Q: The target is acyl carrier protein from Naviculales, and the binder is a nanobody. Both chains are numbered sequentially as shown.
Target: MFSAARLVASRVATRATSHAIMGALRPPPPSLAYTMRHFSAPPAFLDPAEVLDRIVTVVKNFDQVDPAKVNPAVKFADDLGLDSLDIVEVVMAIEDEFAIEIPDQEADKMSSIADAVEYISTHPMAK
Starting binder: QVQLVESGGGLVQAGASLRLSCAASGSTSGEFPINLGWYRQAPGKQRELVAAIFESSKRTNYADSVKGRFTISRDRAKNMVYLQMNSLKPEDTAVYYCNFLSFEDFTSERSWGQGTQVTVSS

Computed backbone of the complex, before any changes:
């Protein structure tokens, strides 16, 4: 989306004289070229720093969680005081945030934010 | 707190290999980071993650464009991180940076070193 020509094509696409624009033999306007470059699927490889920020936000928004206690090293149960049901709900919120399903075996291993960051950052389908 | 210095870049021909190094200094914790990563930025493009290694599990992950050609590794005794780059292509031309995610600073305000230039000519 750096080219002014693409933005110019957008302006051209909104003109009433579209036949003259089509006569210039340019691709049809507008939404495909403009939006495809900005809305292509995220890479299969999320930056762990981005993953951390997103997970911290999810965890801080949980009703039972004191936001001041949230950091990457905290344990959900031991440090944040979450029971087993709370932890399931946190894992489900993480699944929703990254558009994946986490198998129960892997969810059972997620005792901290850092554990979740590692799992999500190495997941092939996390978005 | 911790300063990361990249080295090992240079000008090479397509198909050649290079090994980048990342030295960590100033760390007082002795604690390992959550992960270390190599990033690159080509002129006019955004910085992109190329490879990551997670300290506890030693799992690695790579961008699709470099899978099978690049290998990230860690030498804990020397406090070094490496990126072995094989079968280099002109498209790999970029400034390469290392960075890590630590327990001490999770504010997401990351500082970047000066990087090391890799230039691959055809």
């Amino acid at each position: 989306m750096f080219s002014a020509a693409r933005l110019v094509a957008s302006r051209v696409a909104t003109r009433a004289t579209s036949h003259a624009i089509m006569g210039a033999l340019r691709p049809p306007p507008p939404s495909l070229a403009y939006t495809m470059r900005h809305f292509s699927a995220p890479p299969a490889f999320l930056d762990p720093a981005e993953v951390l920020d997103r997970i911290v936000t999810v965890v801080k928004n949980f009703d039972q969680v004191d936001p001041a206690k949230v950091n990457p090293a905290v344990k959900f149960a031991d440090d944040l005081g979450l029971d087993s049901l709370d932890i399931v709900e946190v894992v489900m919120a993480i699944e929703d945030e990254f558009a994946i399903e986490i198998p129960d075996q892997e969810a059972d291993k997620m005792s901290s934010i850092a554990d979740a960051v590692e799992y999500i950052s190495t997941h092939p389908m996390a978005k | 707190q911790v300063q990361l210095v990249e080295s090992g870049g240079g000008l090479v021909q397509a198909g050649a290999s290079l090994r980048l190094s990342c030295a960590a200094s100033g760390s007082t914790s002795g604690e390992f980071p959550i992960n270390l990563g190599w990033y690159r930025q080509a002129p006019g493009k955004q910085r992109e993650l190329v490879a990551a290694i997670f300290e506890s599990s030693k799992r690695t992950n790579y961008a699709d464009s470099v899978k099978g050609r690049f290998t990230i590794s860690r030498d804990r005794a020397k406090n070094m991180v490496y990126l072995q780059m094989n079968s280099l292509k002109p498209e790999d031309t970029a400034v390469y940076y290392c960075n890590f995610l630590s327990f001490e600073d999770f504010t997401s305000e990351r500082s970047w070193g000066q990087g090391t230039q890799v230039t691959v000519s055809s």
What should a reader know about the evidence?

A: The structures, and the verdicts on whether a swap strengthens, weakens or leaves binding alone, are all computed; none is measured.

Q: The first step is I34Y+N35L, both in CDR1. I34 only grazes the target's P72, while N35 packs against its P48. What happens?

A: The pair is predicted to be harmless, with no real change, so the starting design remains the incumbent. Y34 hydrogen-bonds to the backbone of the target's A114 and packs against A114 and V117, and L35 keeps the P48 contact. The contacts don't explain why these additions bring no gain.

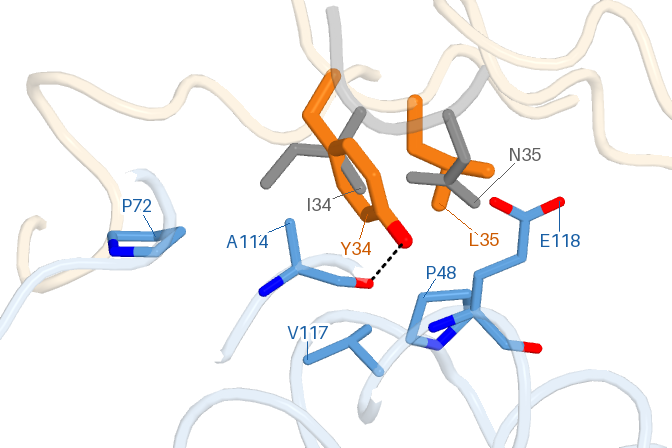
Close-up of I34Y+N35L, with the old side chains in gray, the new ones in orange and target residues including P48, P72, A114 and V117 in blue. Dashes in these pictures mark polar contacts in a single prediction; the text counts only contacts that most of the models share.

Q: Next is I34F+F106I. I34 is the same CDR1 residue near P72; F106, in CDR3, packs against the target's V56, N71 and P72. How does this step fare?

A: Computed binding goes down, and the incumbent stays. The model gives no reliable placement for the changed interface, so the new contacts can't be read. Isoleucine lacks phenylalanine's flat aromatic ring, which may cost contact at 106, but I34F could also contribute.

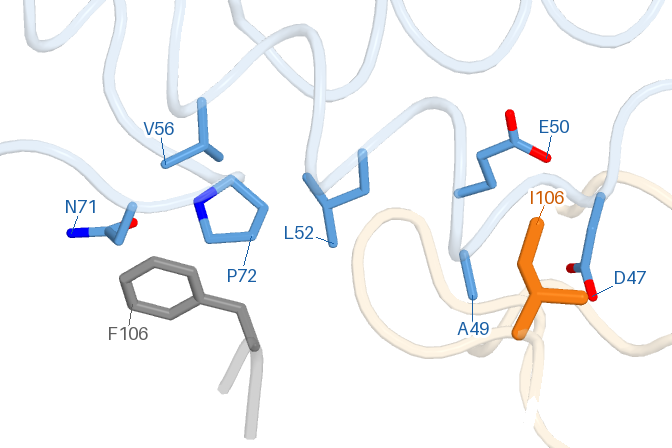
Close-up of F106I, laid onto the earlier design's pose, with target residues V56, N71 and P72.

Q: Now S56A+L101R. S56, in CDR2, lies at the edge of the target's E118. L101, in CDR3, packs against P48, A49 and L52. Does the step help?

A: It is expected to hurt, and it is not carried forward. Again the new arrangement is too uncertain to describe. A likely problem is arginine's positive charge, placed where leucine had met a largely nonpolar patch. The share due to S56A is unknown.

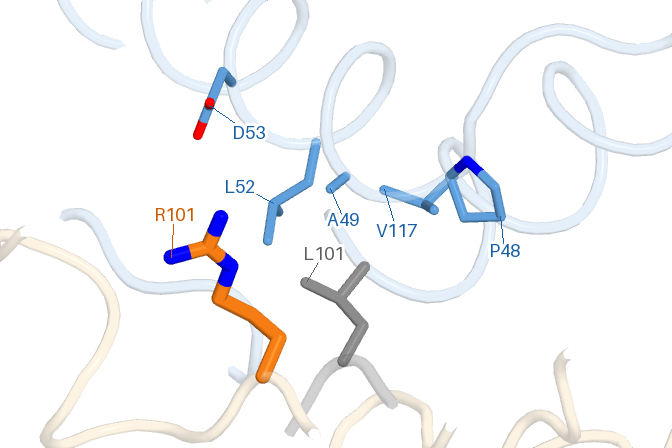
Close-up of L101R, with target residues P48, A49, L52 and D53.

Q: What about F54N+S57N, both in CDR2? F54 packs against the target's P48, E118, S121 and T122, and S57 hydrogen-bonds to E118.

A: Predicted affinity decreases, so the incumbent is unchanged. No dependable new contacts emerge. Asparagine is smaller and more polar than phenylalanine, so it probably covers less of this surface, though the two swaps were not tested apart.

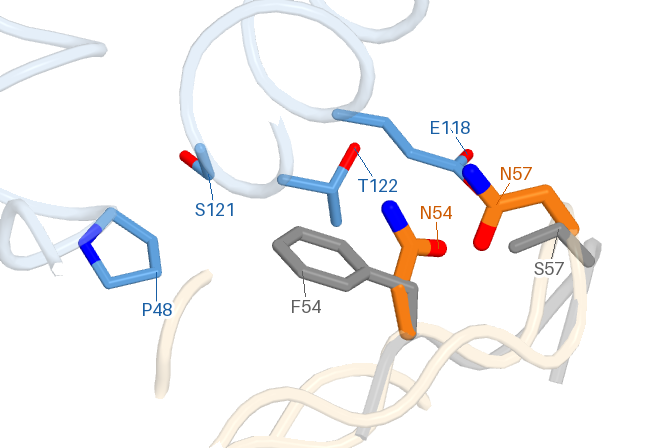
Close-up of F54N+S57N, laid onto the earlier design's pose, with target residues P48, E118, S121 and T122.

Q: The following step is N61M+F106A. N61, in CDR2, packs against the target's F45 and hydrogen-bonds to the backbone of S121. F106 is the CDR3 aromatic against V56, N71 and P72.

A: This one is predicted to be harmful and is dropped. The modelled interface is not trustworthy enough to show what replaces the old contacts. Alanine is much smaller than phenylalanine and probably leaves space unfilled, but methionine at 61 may matter too.

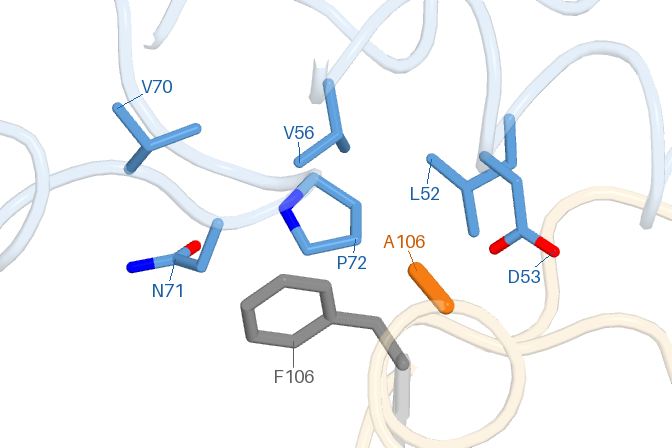
Close-up of F106A, laid onto the earlier design's pose, with target residues V56, V70, N71 and P72.

Q: Consider N35M+F54Y+F103L. N35 packs against P48; F54 against P48, E118, S121 and T122; and F103, in CDR3, against the target's P72, A73 and A114.

A: Computed binding stays about level, and the incumbent is kept. M35 still meets P48, and Y54 holds every contact F54 had. L103 keeps only P72, while the binder's I34 picks up A114 and its L49 picks up P48. Those new contacts may offset what L103 loses.

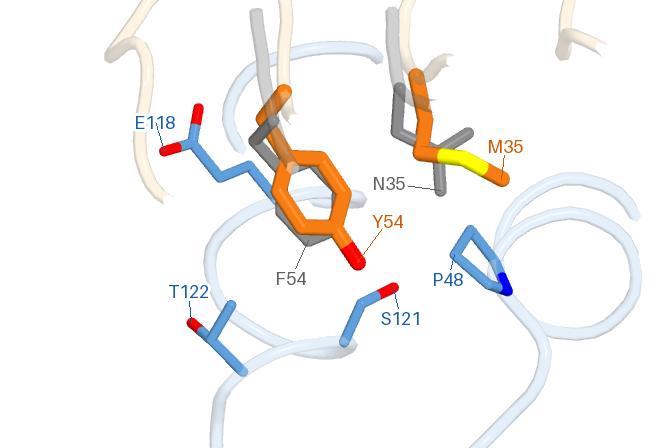
Close-up of F54Y+N35M, with target residues P48, E118, S121 and T122.

Q: Then comes A52N+S57I+L101T. A52, in CDR2, packs against F45; S57 hydrogen-bonds to E118; L101 packs against P48, A49 and L52.

A: The combination is expected to hurt, so nothing is carried forward. Its new contacts can't be assigned with confidence. Isoleucine's side chain cannot form the hydrogen bond that serine made to E118, which is one plausible cost among three untangled swaps.

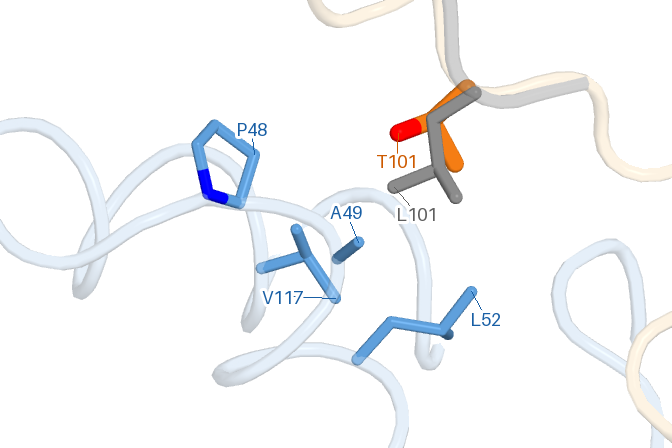
Close-up of L101T, with target residues P48, A49 and L52.

Q: How about F54W+L101D+F106W? The old residues are F54 on P48, E118, S121 and T122; L101 on P48, A49 and L52; and F106 on V56, N71 and P72.

A: Computed binding goes down, and the incumbent stands. The prediction doesn't settle on a clear interface. Aspartate's negative charge is probably a poor match for the nonpolar patch under L101. Whether either tryptophan is also at fault can't be told.

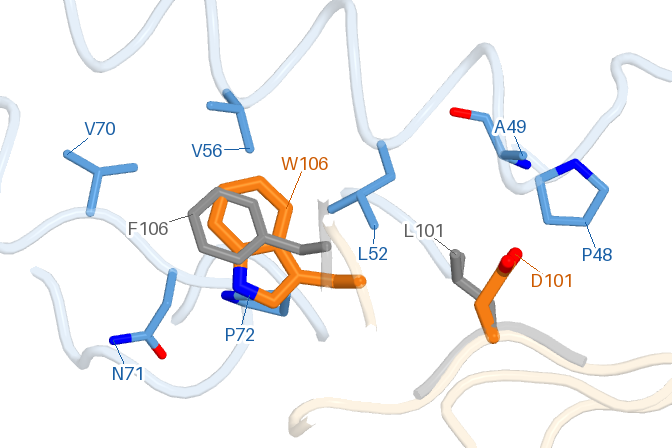
Close-up of F106W+L101D, with target residues P48, A49, L52, V56, N71 and P72.

Q: Next, A52Y+S56K, both in CDR2. A52 packs against F45, and S56 lies at the edge of E118.

A: Predicted affinity increases by a large margin, and this design becomes the incumbent. Y52 packs against F45 and P48 and hydrogen-bonds to the backbone of S121, a bond N61 gives up. K56 sits loosely near D115 and E118. F54 gains V117, the binder's A63 gains F45, and F103 loses A114. Tyrosine's larger aromatic surface probably helps, though K56's positive charge near two acids may too; the swaps were never separated.

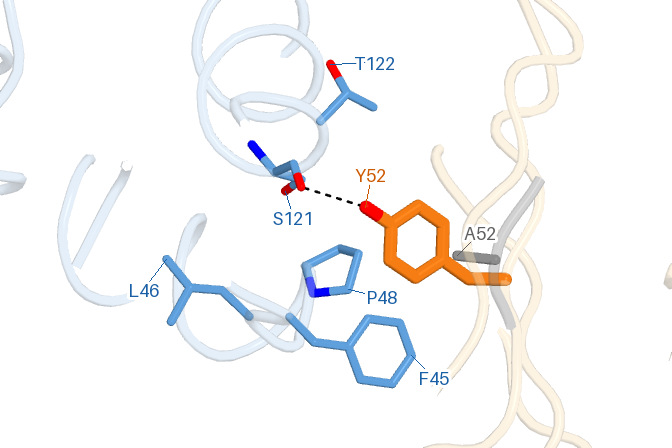
Close-up of A52Y, with target residues F45, P48, S121 and T122.

Q: On that design, try N35D+N61V+L101Y. N35 packs against P48, N61 against F45, and L101 against P48, A49 and L52.

A: Predicted affinity decreases sharply, so the swaps are discarded. D35 has no steady contact with the target. V61 packs against F45 and T122, and Y101 retains all of L101's contacts. Y52, however, loses F45 and its hydrogen bond to S121, and A63 loses F45. The new negative charge at 35, beside nonpolar P48, is a reasonable suspect, but not an isolated one.

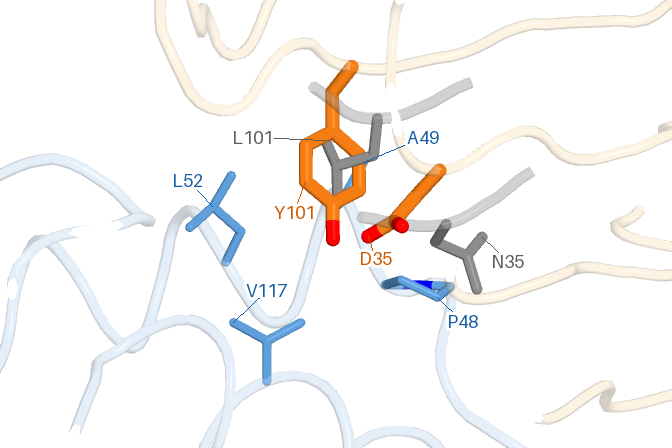
Close-up of L101Y+N35D, with target residues P48, A49 and L52.

Q: Now S57T+F103W+R110Q. S57 hydrogen-bonds to E118, F103 packs against P72 and A73, and R110, in CDR3, forms a salt bridge with the target's D47.

A: The step is predicted to be helpful, and it becomes the incumbent. T57 keeps the hydrogen bond and also packs against E118. W103 reaches L52, V56, N71 and P72, while Q110 merely skims A49. The binder's F32 now packs against P72, A73 and A114; F54 loses T122, and F106 loses L52 and N71. Tryptophan's broad aromatic surface may outweigh the lost salt bridge, though no single swap can take the credit.

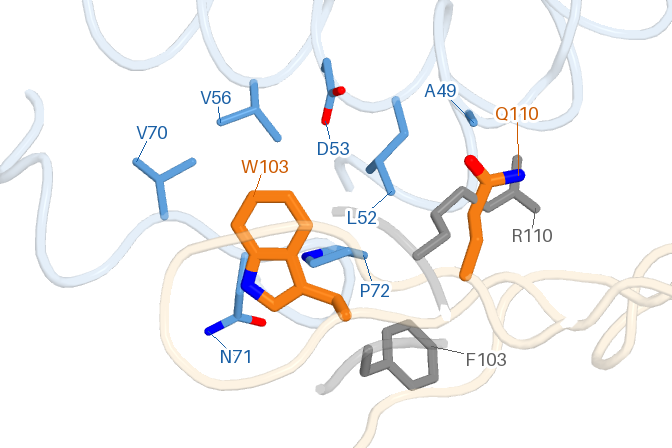
Close-up of F103W+R110Q, with target residues A49, L52, V56, N71 and P72.

Q: What does F32Y+N35S do, both in CDR1? F32 packs against P72, A73 and A114, and N35 against P48.

A: Computed binding goes up, and the pair joins the incumbent. Y32 keeps the same three contacts, while S35 has only a faint touch on P48. The listed contacts therefore don't explain the gain.

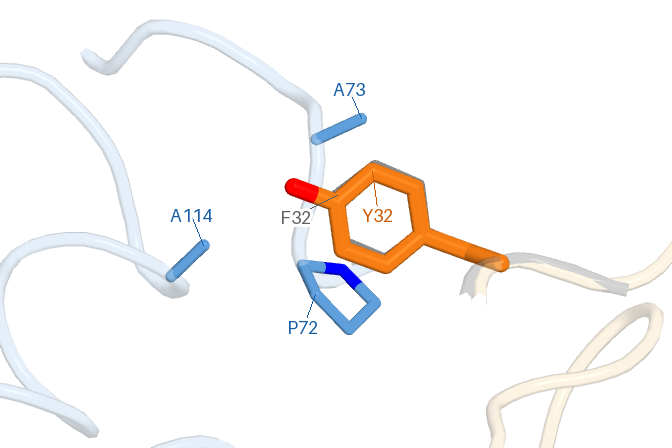
Close-up of F32Y, with target residues P72, A73 and A114.

Q: Then Y52F+W103Q. Y52 packs against F45 and P48 and hydrogen-bonds to the backbone of S121; W103 packs against L52, V56, N71 and P72.

A: It is expected to hurt badly, and the incumbent stays. The whole binding pose shifts. F52 keeps only P48, and Q103 meets L52 and I113. R59 gains a salt bridge with E118, F106 packs against K60 and Q110 against A49, but F54 loses S121 and A63 loses F45. Replacing tryptophan with smaller, polar glutamine probably weakens the hold on the nonpolar patch, though Y52F changes at the same time.

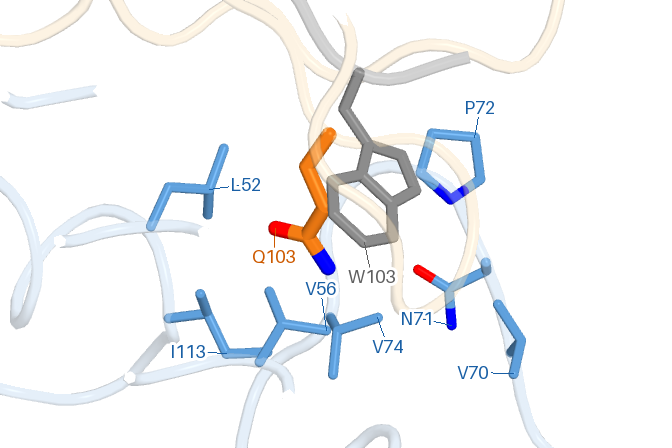
Close-up of W103Q, with target residues L52, V56, N71, P72 and I113.

Q: Consider Y52A+F106G+Q110R. Y52 has the contacts just described, F106 now packs against A68, and Q110 skims A49.

A: This trio is predicted to be harmless, roughly matching the incumbent, which is retained. A52 only brushes F45 and P48, and G106 makes no steady contact. R110 restores the salt bridge with D47, F54 regains T122, and the backbones of K56 and T57 hydrogen-bond to E118, while L49 loses D47. The regained charge pairing may compensate for the lost tyrosine contacts.

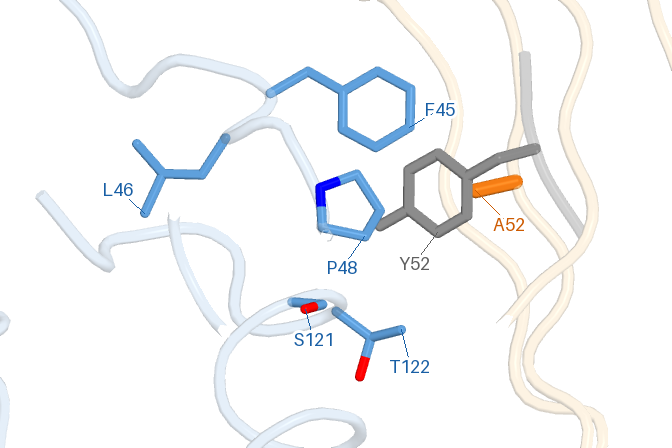
Close-up of Y52A, with target residues F45, P48, S121 and T122.

Q: And Y32H+F54L? Y32 packs against P72, A73 and A114; F54 against P48, E118 and S121.

A: Predicted affinity decreases sharply, leaving the incumbent in place. H32 keeps only A73, and L54 keeps E118 and S121 but loses P48. S35 gains P48, Y52 packs against S121, and K56's backbone hydrogen-bonds to E118, evidently without making up the difference. Both replacements have smaller side chains, which may explain the lost contact.

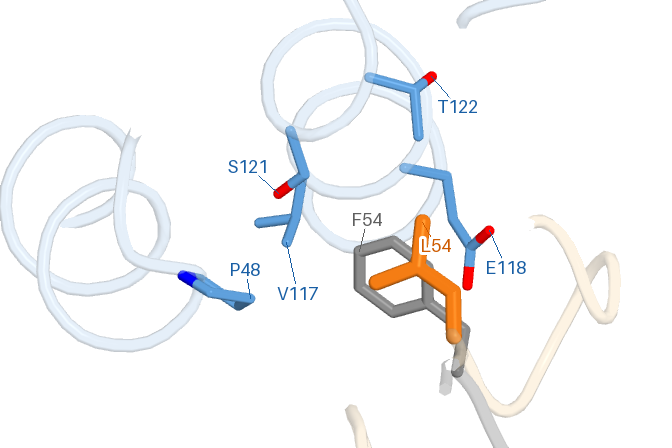
Close-up of F54L, with target residues P48, E118, S121 and T122.

Q: Which design stands at the end?

A: The incumbent from the F32Y+N35S step, predicted to bind far better than the start. It carries F32Y, N35S, A52Y, S56K, S57T, F103W and R110Q.
Final binder: QVQLVESGGGLVQAGASLRLSCAASGSTSGEYPISLGWYRQAPGKQRELVAYIFEKTKRTNYADSVKGRFTISRDRAKNMVYLQMNSLKPEDTAVYYCNFLSWEDFTSEQSWGQGTQVTVSS

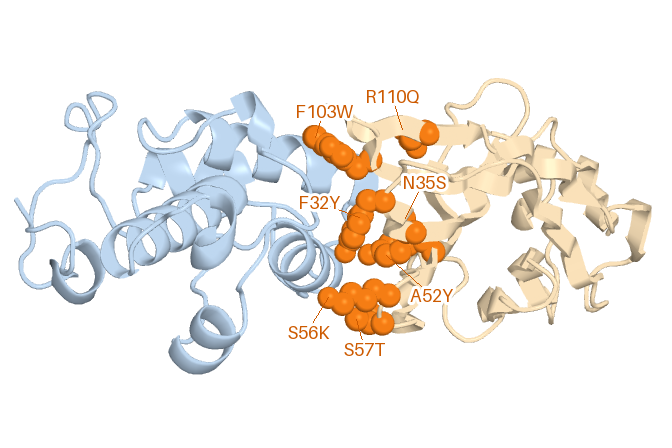
The whole final complex, with the target in pale blue, the binder in pale orange and the side chains that differ from the start as orange spheres.

Q: So what does this target want from a binder?

A: The predictions favor broad, mostly nonpolar contact with polar groups at the acidic edge. At 103, tryptophan covers L52, V56, N71 and P72; glutamine there belongs to a sharply losing pair. At 32, phenylalanine or tyrosine suits P72, A73 and A114, while histidine appears in another.

At 54, phenylalanine is the safest choice and tyrosine looks tolerable; asparagine, tryptophan and leucine occur only in losing combinations. Leucine at 101 fits P48, A49 and L52, and every step that replaces it loses, though always alongside other swaps.

Near E118, a small hydroxyl side chain at 57 keeps a hydrogen bond, and lysine at 56 suits the acidic surroundings. Tyrosine at 52 arrives with the largest gain, yet alanine is later tolerated when R110 returns, so its own value is uncertain. Position 110 accepts arginine or glutamine in suitable company. Position 106 seems to need its phenylalanine early on, but tolerates glycine once W103 is present.

What to avoid, with due doubt, is a negative charge at 35 or 101, or small or polar replacements where large side chains cover the nonpolar patches.